Mutations in a minibinder against a tRNA methyltransferase

The target was tRNA (guanine-N(7)-)-methyltransferase from Myxococcia.

Target sequence: MGRPEPPVRYDEIAPRAPDGPIDLSSLAPGGGPIELDIGFGRGRSLFERAEAAPEARIVGVELKAKWAWRVEQRRRRLGLDRVVVFAGDARDLLDRAGPDGSVARVFVHFPDPWWKKRHAKRRVLGPSFLDTLARLLEPGGALYVQTDVEARALLYRDLIAAHADFALDGGRGWVEANPFGARSNREARADEDGLPVYRLLAHRLPLGPPAP

Starting binder sequence: SPHSLDRAERQRLIDRFRELLQDLHAGVPGARDRLIAWGAENGIELSSMTDEEAISMYLDLREEFEDLNDDELLQ

Computed backbone of the complex, before any changes:
């Protein structure tokens, strides 16, 4: 004798950020560096990063409500109060987030799936989003972006290189491996299968425009 | 339809897709033609995709199947 299983309405139960201003510095306890995980998917990058950086306060944003809900359940089971996750559009959420200069690192995992290019108006990583990240990142803070499509990687590199507030790491930005000890699920699968992942690292430049 | 596959069928599809893409990435002669023909047999249109687009689609499909497999284990 079994009960019928009702449809799950993840958009009604997934964790969501408040509608108004978001104070990133008050979301999780502790005084450690604030880090953003954008597109955390099934959550591997969040939990590996929490382990690799025990002082970090991690704020994750994932568009798929089902994934955000499942990751929240795991977070609760693990008692990881330093990790806070939200379902939603990272652009909308971070536009209303602060304080400025409060974020030490930003991870962007596989933004803008290649085969959905007809939805370019919904592109996550573009000039306006880079402005938002530059506003939130502390001077010297890291921006890490990964994708599995070279054409996308080149586009992102060019966007970052053209942005006044970022410098590509080592001038070129390419890194051979994830330098932060936190691989996303998709990255781990690509590595296991011997398939390419393109990785970019940039840093928020110190100070505003020069005064000469 | 890939959505009508059971767990074993999903694994076999993923294993073959990976093998064909690994050949393609390694430059094995004829790999692209074999990939396209295999795709057609399985309802996956690959002829209009670049190699990297096909790899990206494979990773998406692998993730979708993992999600379905997990849902079935929770039942």
């Amino acid at each position: 004798m079994g009960r019928p299983e009702p449809p799950v309405r993840y958009d009604e139960i997934a964790p969501r950020a408040p509608d108004g201003p978001i104070d990133l510095s008050s979301l999780a306890p502790g005084g450690g560096p604030i880090e953003l995980d954008i597109g955390f998917g099934r959550g591997r990058s969040l939990f590996e990063r929490a382990e690799a950086a025990p002082e970090a306060r991690i704020v994750g944003v994932e568009l798929k409500a089902k994934w955000a809900w499942r990751v929240e359940q795991r977070r609760r089971r693990l008692g990881l109060d330093r990790v806070v996750v939200f379902a939603g559009d990272a652009r909308d959420l971070l536009d209303r987030a602060g304080p400025d200069g409060s974020v030490a690192r930003v991870f962007v995992h596989f933004p803008d799936p290649w085969w959905k290019k007809r939805h370019a108006k919904r592109r996550v990583l573009g000039p306006s989003f880079l402005d938002t990240l530059a506003r939130l990142l502390e001077p010297g803070g890291a921006l890490y972006v990964q994708t599995d499509v070279e054409a996308r990687a080149l586009l992102y590199r060019d966007l970052i290189a053209a942005h006044a507030d970022f410098a590509l790491d080592g001038g070129r930005g390419w890194v051979e491996a994830n330098p932060f000890g936190a691989r996303s699920n998709r990255e781990a699968r690509a590595d296991e299968d011997g398939l390419p992942v393109y990785r970019l690292l940039a840093h928020r430049l110190p100070l505003g425009p020069p005064a000469p | 339809s890939p959505h009508s596959l059971d767990r074993a069928e999903r694994q076999r599809l993923i294993d073959r897709f990976r093998e064909l893409l690994q050949d393609l990435h390694a430059g094995v002669p004829g790999a692209r033609d074999r990939l396209i023909a295999w795709g057609a047999e399985n309802g996956i249109e690959l002829s209009s995709m670049t190699d990297e687009e096909a790899i990206s689609m494979y990773l998406d499909l692998r993730e979708e199947f993992e999600d379905l497999n997990d849902d079935e284990l929770l039942q």

All structures and binding changes described here were predicted by computation rather than measured.

In trial 1, the binder mutation Y58N gave a predicted loss in affinity relative to the parent sequence, meaning the best design so far. Y58, in the binder's third helix, had hydrogen-bonded to target D193 and packed against target D193 and L195. The variant could not be placed reliably on the target, so its contacts were unknown, but asparagine may have been too short to stand in for the aromatic ring.

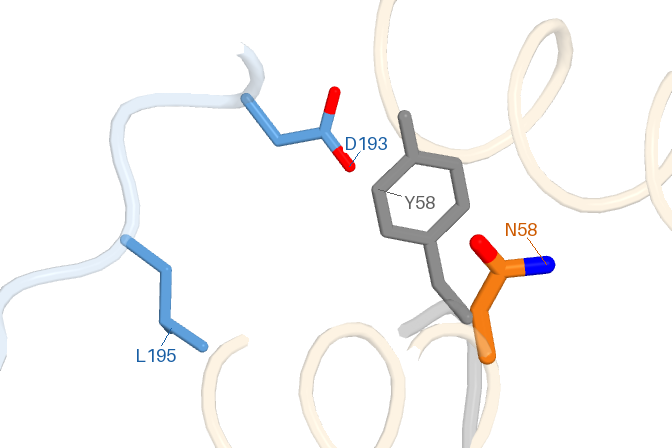
Binder mutation Y58N beside target D193 and L195, with the old side chain in gray, the new one in orange and target residues in blue. Here and below, any dashes link polar atoms that lie close in one sampled model; the text follows the consensus of the predictions, so the two can differ.

The binder with Q22R, in trial 2, was a weaker predicted hit than the parent sequence. Q22, in the first helix, had formed a hydrogen bond to the backbone of target D193. The longer, charged arginine may have been unable to reproduce that bond, although the modelled complex was too uncertain to show this.

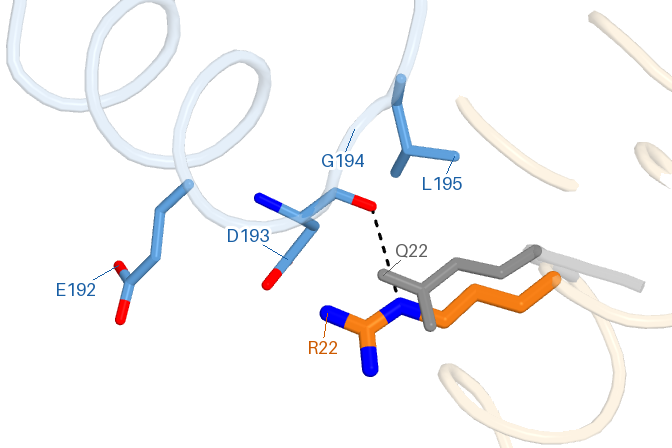
Binder mutation Q22R with target E192, D193, G194 and L195.

In trial 3, I55T was computed to be an affinity-neutral change. I55, in the third helix, had rested against target L195 and P196, whereas the smaller threonine reached only L195. Other contacts shifted in both directions: at target W114, for example, binder S56 gained packing and binder E53 lost a hydrogen bond. These changes may have offset one another, and I55 was retained.

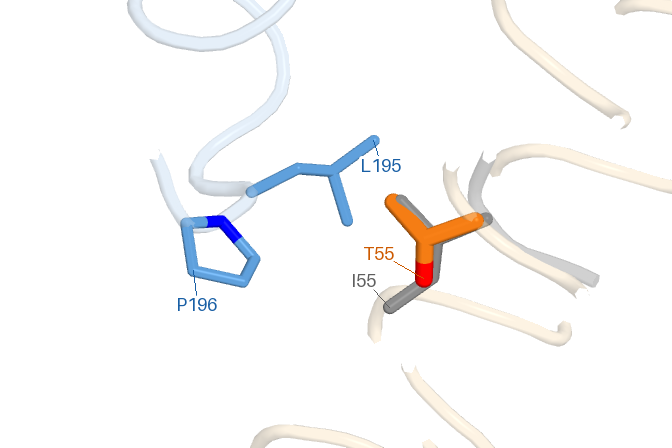
Binder mutation I55T with target L195 and P196.

For E63F, in trial 4, the prediction was a loss in affinity. E63, in the third helix, had only grazed the target, while phenylalanine packed against target R42, N185, R186 and R189. Binder E53 also lost its hydrogen bond to target W114. An arginine-rich patch plausibly suited a carboxylate better than a bulky nonpolar ring, despite the added contact.

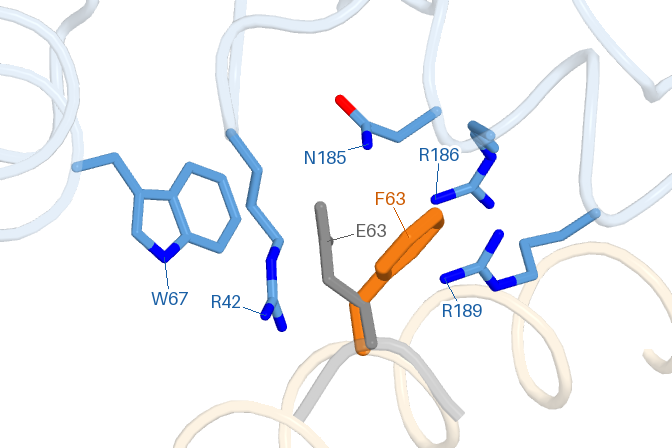
Binder mutation E63F with target R42, W67, N185, R186 and R189.

With E52H, in trial 5, the binder was modelled as a hit comparable to the parent sequence, which was kept. E52, in the third helix, had packed against target E150 and Y198 and hydrogen-bonded to Y198 and the E150 backbone, while holding its negative charge near that of E150. Histidine removed this repulsion and preserved the packing and the Y198 bond, but gave up the backbone bond, perhaps in an even trade.

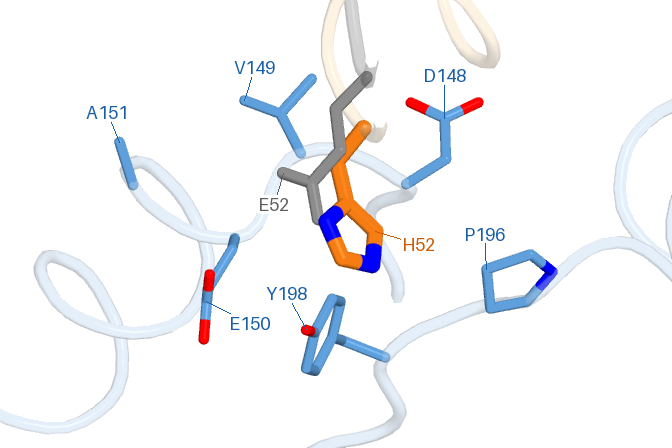
Binder mutation E52H with target V149, E150 and Y198.

In trial 6, D60T was predicted to enhance affinity. D60, in the third helix, had packed against and hydrogen-bonded to target W115, and had formed a salt bridge with target R186. Threonine kept the packing and made a hydrogen bond to R186. A neutral side chain may have been cheaper to remove from water beside the tryptophan, while still offering the arginine a polar partner. D60T was carried forward.

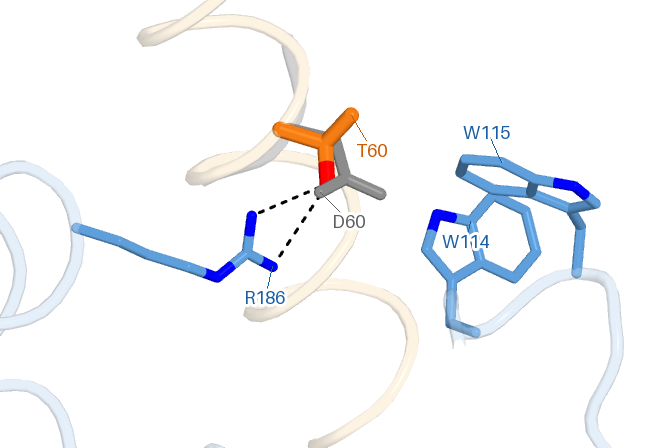
Binder mutation D60T with target W114, W115 and R186.

The prediction for E52S, in trial 7, was a large gain in affinity. Serine gave up the glutamate's contacts with target Y198, packed against target V149 and kept the hydrogen bond to the backbone of target E150, without placing a like charge beside it. Charge relief alone seemed insufficient, since histidine had also provided it. The benefit more likely came from a small, neutral side chain that still allowed the backbone bond. E52S joined D60T in the parent sequence.

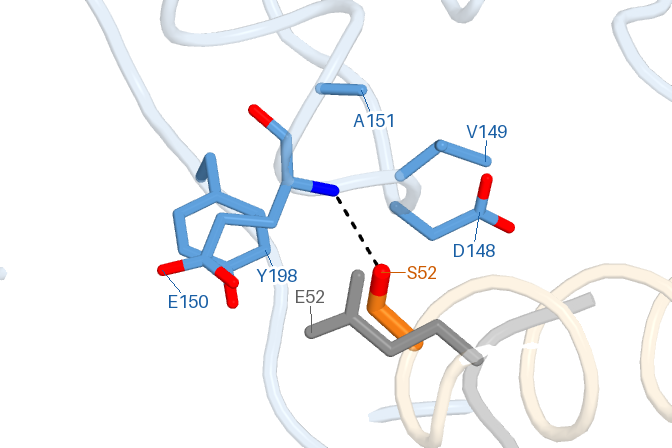
Binder mutation E52S with target V149, E150 and Y198.

The binder carrying L21A, in trial 8, was a stronger predicted hit than the parent sequence. At this first-helix position, both leucine and alanine made only marginal contact with target L195. Elsewhere, binder H25 gained packing against L195 and binder D67 gained salt bridges with target K66 and R70, while binder I55 lost contact with target P196. The direct contacts did not explain the result, although the smaller residue may have let the helices settle differently. L21A was also carried forward.

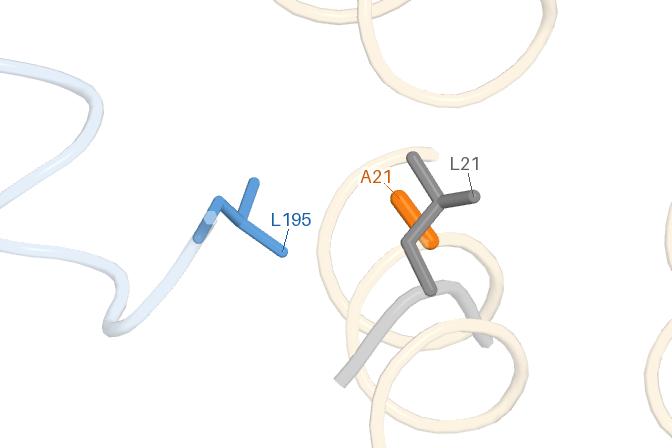
Binder mutation L21A with target L195.

In trial 9, E64V was an affinity-neutral change in the model and was not adopted. E64, in the third helix, had only brushed target W115, and valine made no persistent contact. A salt bridge appeared between binder R18 and target D193, but position 64 itself seemed to contribute little to the interface.

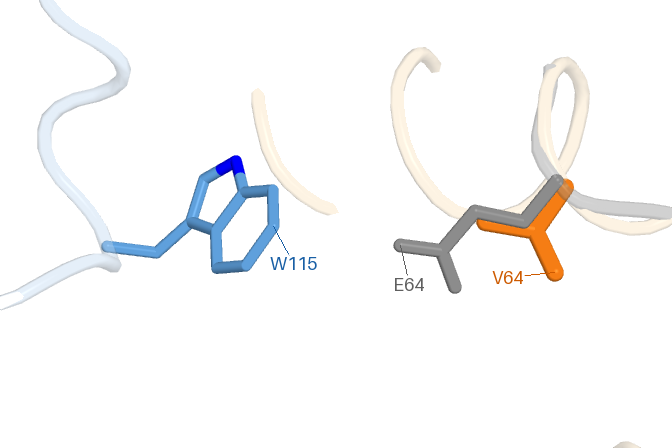
Binder mutation E64V with target W115.

For L59F, in trial 10, the prediction was no real difference in affinity. L59, in the third helix, had packed among target D148, R186, R189 and A190, and phenylalanine exchanged the D148 contact for one with target L195. Binder Q22 also gained contact with L195, while binder D67 lost its salt bridges to target K66 and R70. The site apparently accepted either hydrophobic residue, and leucine stayed.

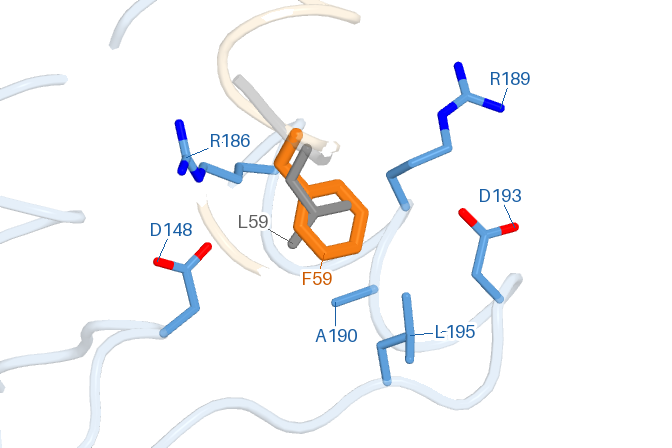
Binder mutation L59F with target D148, R186, R189, A190 and L195.

With H25W, in trial 11, the binder was expected to be a hit on a par with the parent sequence. Both side chains lay against target L195 and P196 from the first helix. The larger ring found no new partner, which may explain why it added nothing, and H25 was kept.

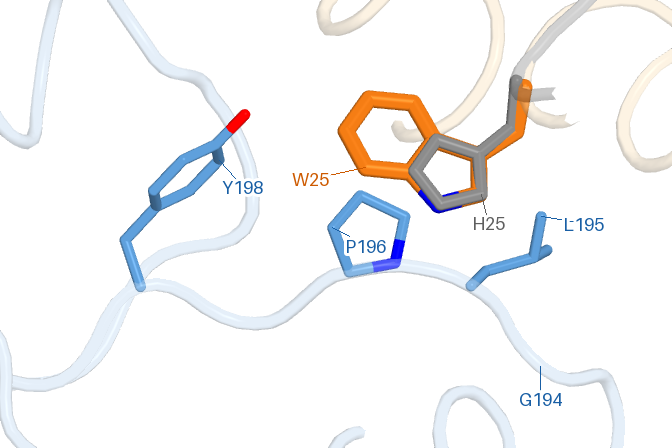
Binder mutation H25W with target L195 and P196.

In trial 12, M57F was computed to be neutral for affinity and was set aside. M57, in the third helix, had contacted target W114 and W115. Phenylalanine contacted only W115, while binder S56 gained packing against target D148. An aromatic ring seemed to offer this tryptophan pair no advantage over flexible methionine.

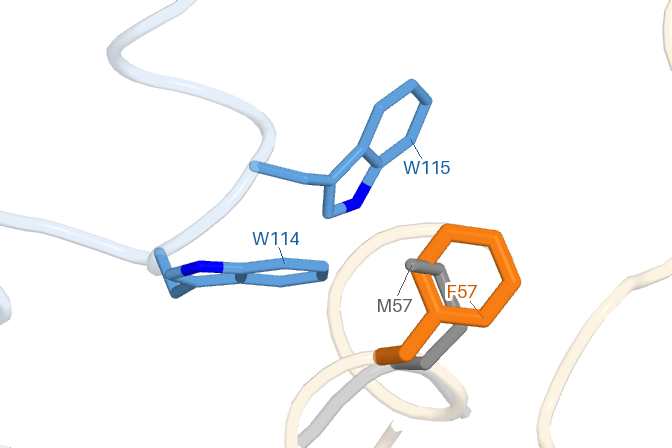
Binder mutation M57F with target W114 and W115.

The prediction for Y58A, in trial 13, was a large loss in affinity, and the mutation was rejected. Alanine retained neither the tyrosine's hydrogen bond to target D193 nor its packing against D193 and L195. Binder L59 also lost contact with target D148, and binder D67 lost its salt bridge to target R70. A new salt bridge from binder R18 to D193 evidently did not compensate. Together with Y58N, this suggested that the site needed the reach of tyrosine, although neither trial separated the ring's role from the hydroxyl's.

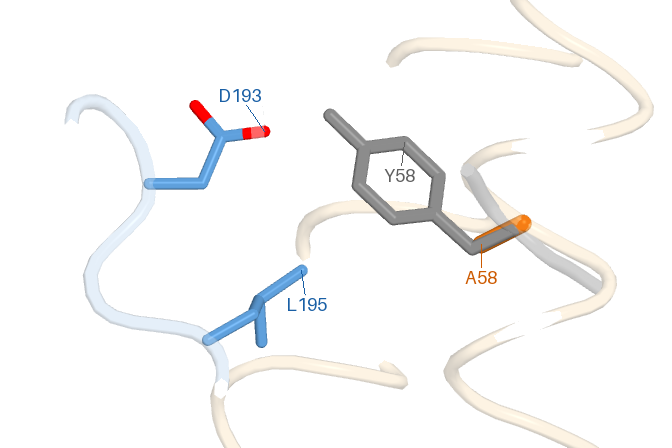
Binder mutation Y58A with target D193 and L195.

The binder with E66Y, in trial 14, was predicted to be a hit comparable to the parent sequence. E66, in the third helix, had formed a salt bridge with target R189. Tyrosine instead hydrogen-bonded to target R42 and packed against R42 and W67. Among the accompanying shifts, binder D70 gained salt bridges to target K66 and R70, while binder R62 and D67 lost theirs to target D193 and R70, respectively. The two arrangements appeared roughly equivalent, and E66 remained.

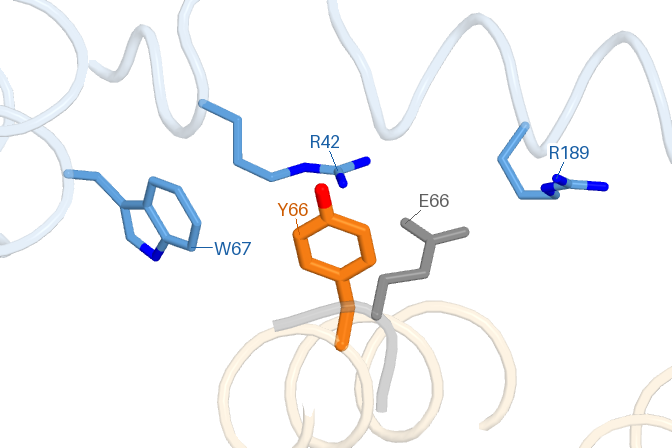
Binder mutation E66Y with target R42, W67 and R189.

In trial 15, E63Q was modelled as an affinity-neutral change and was not kept. In this parent sequence, E63 packed against target R186 and formed a salt bridge with it, whereas glutamine scarcely reached it. Binder L59 also lost contact with R186, and binder D67 lost its salt bridges to target K66 and R70. The charge at position 63 thus seemed dispensable, suggesting that E63F had suffered more from its bulk or nonpolar character.

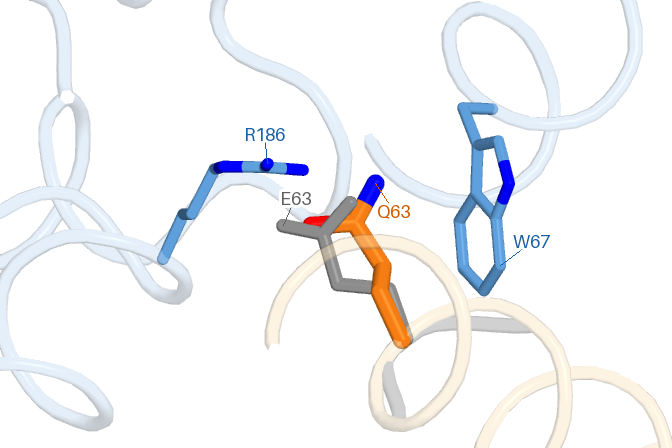
Binder mutation E63Q with target W67 and R186.

The best design combined L21A, E52S and D60T. It was predicted to bind far better than the starting binder, and its interface was modelled with confidence.

Final binder sequence: SPHSLDRAERQRLIDRFRELAQDLHAGVPGARDRLIAWGAENGIELSSMTDSEAISMYLTLREEFEDLNDDELLQ

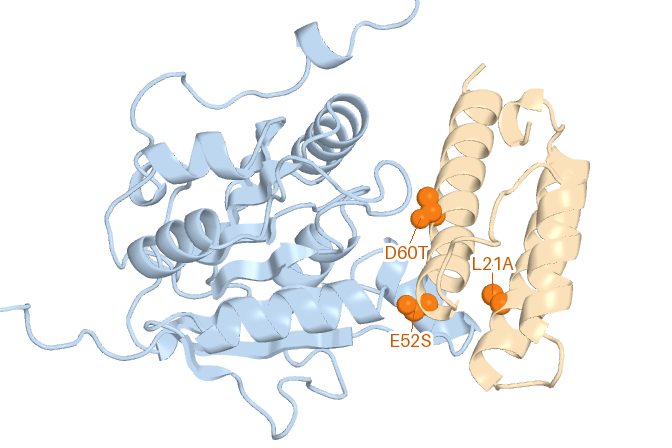
The final complex, with the target in pale blue, the binder in pale orange and the side chains changed by L21A, E52S and D60T as orange spheres.

Overall, the predictions favored an interface carried by the binder's third helix. They favored tyrosine at position 58 against target D193 and L195, a small neutral hydrogen-bonding residue at 52 beside target V149 and E150, and threonine over aspartate at 60 between target W115 and R186. Hydrophobic residues at binder positions 57 and 59 supplied packing, with no benefit from phenylalanine. Binder S56 hydrogen-bonded to target W114, D148 and R186, and binder R62 paired with target E192 and D193, but neither was varied. In the binder's first helix, the predictions preferred glutamine to arginine at 22 and alanine to leucine at 21. Acidic residues near the binder's C terminus faced target R42, K66, R70 and R189, although several of their salt bridges came and went with little predicted effect. The choices to avoid were short side chains at binder position 58, glutamate at 52, arginine at 22 and a bulky nonpolar ring at 63.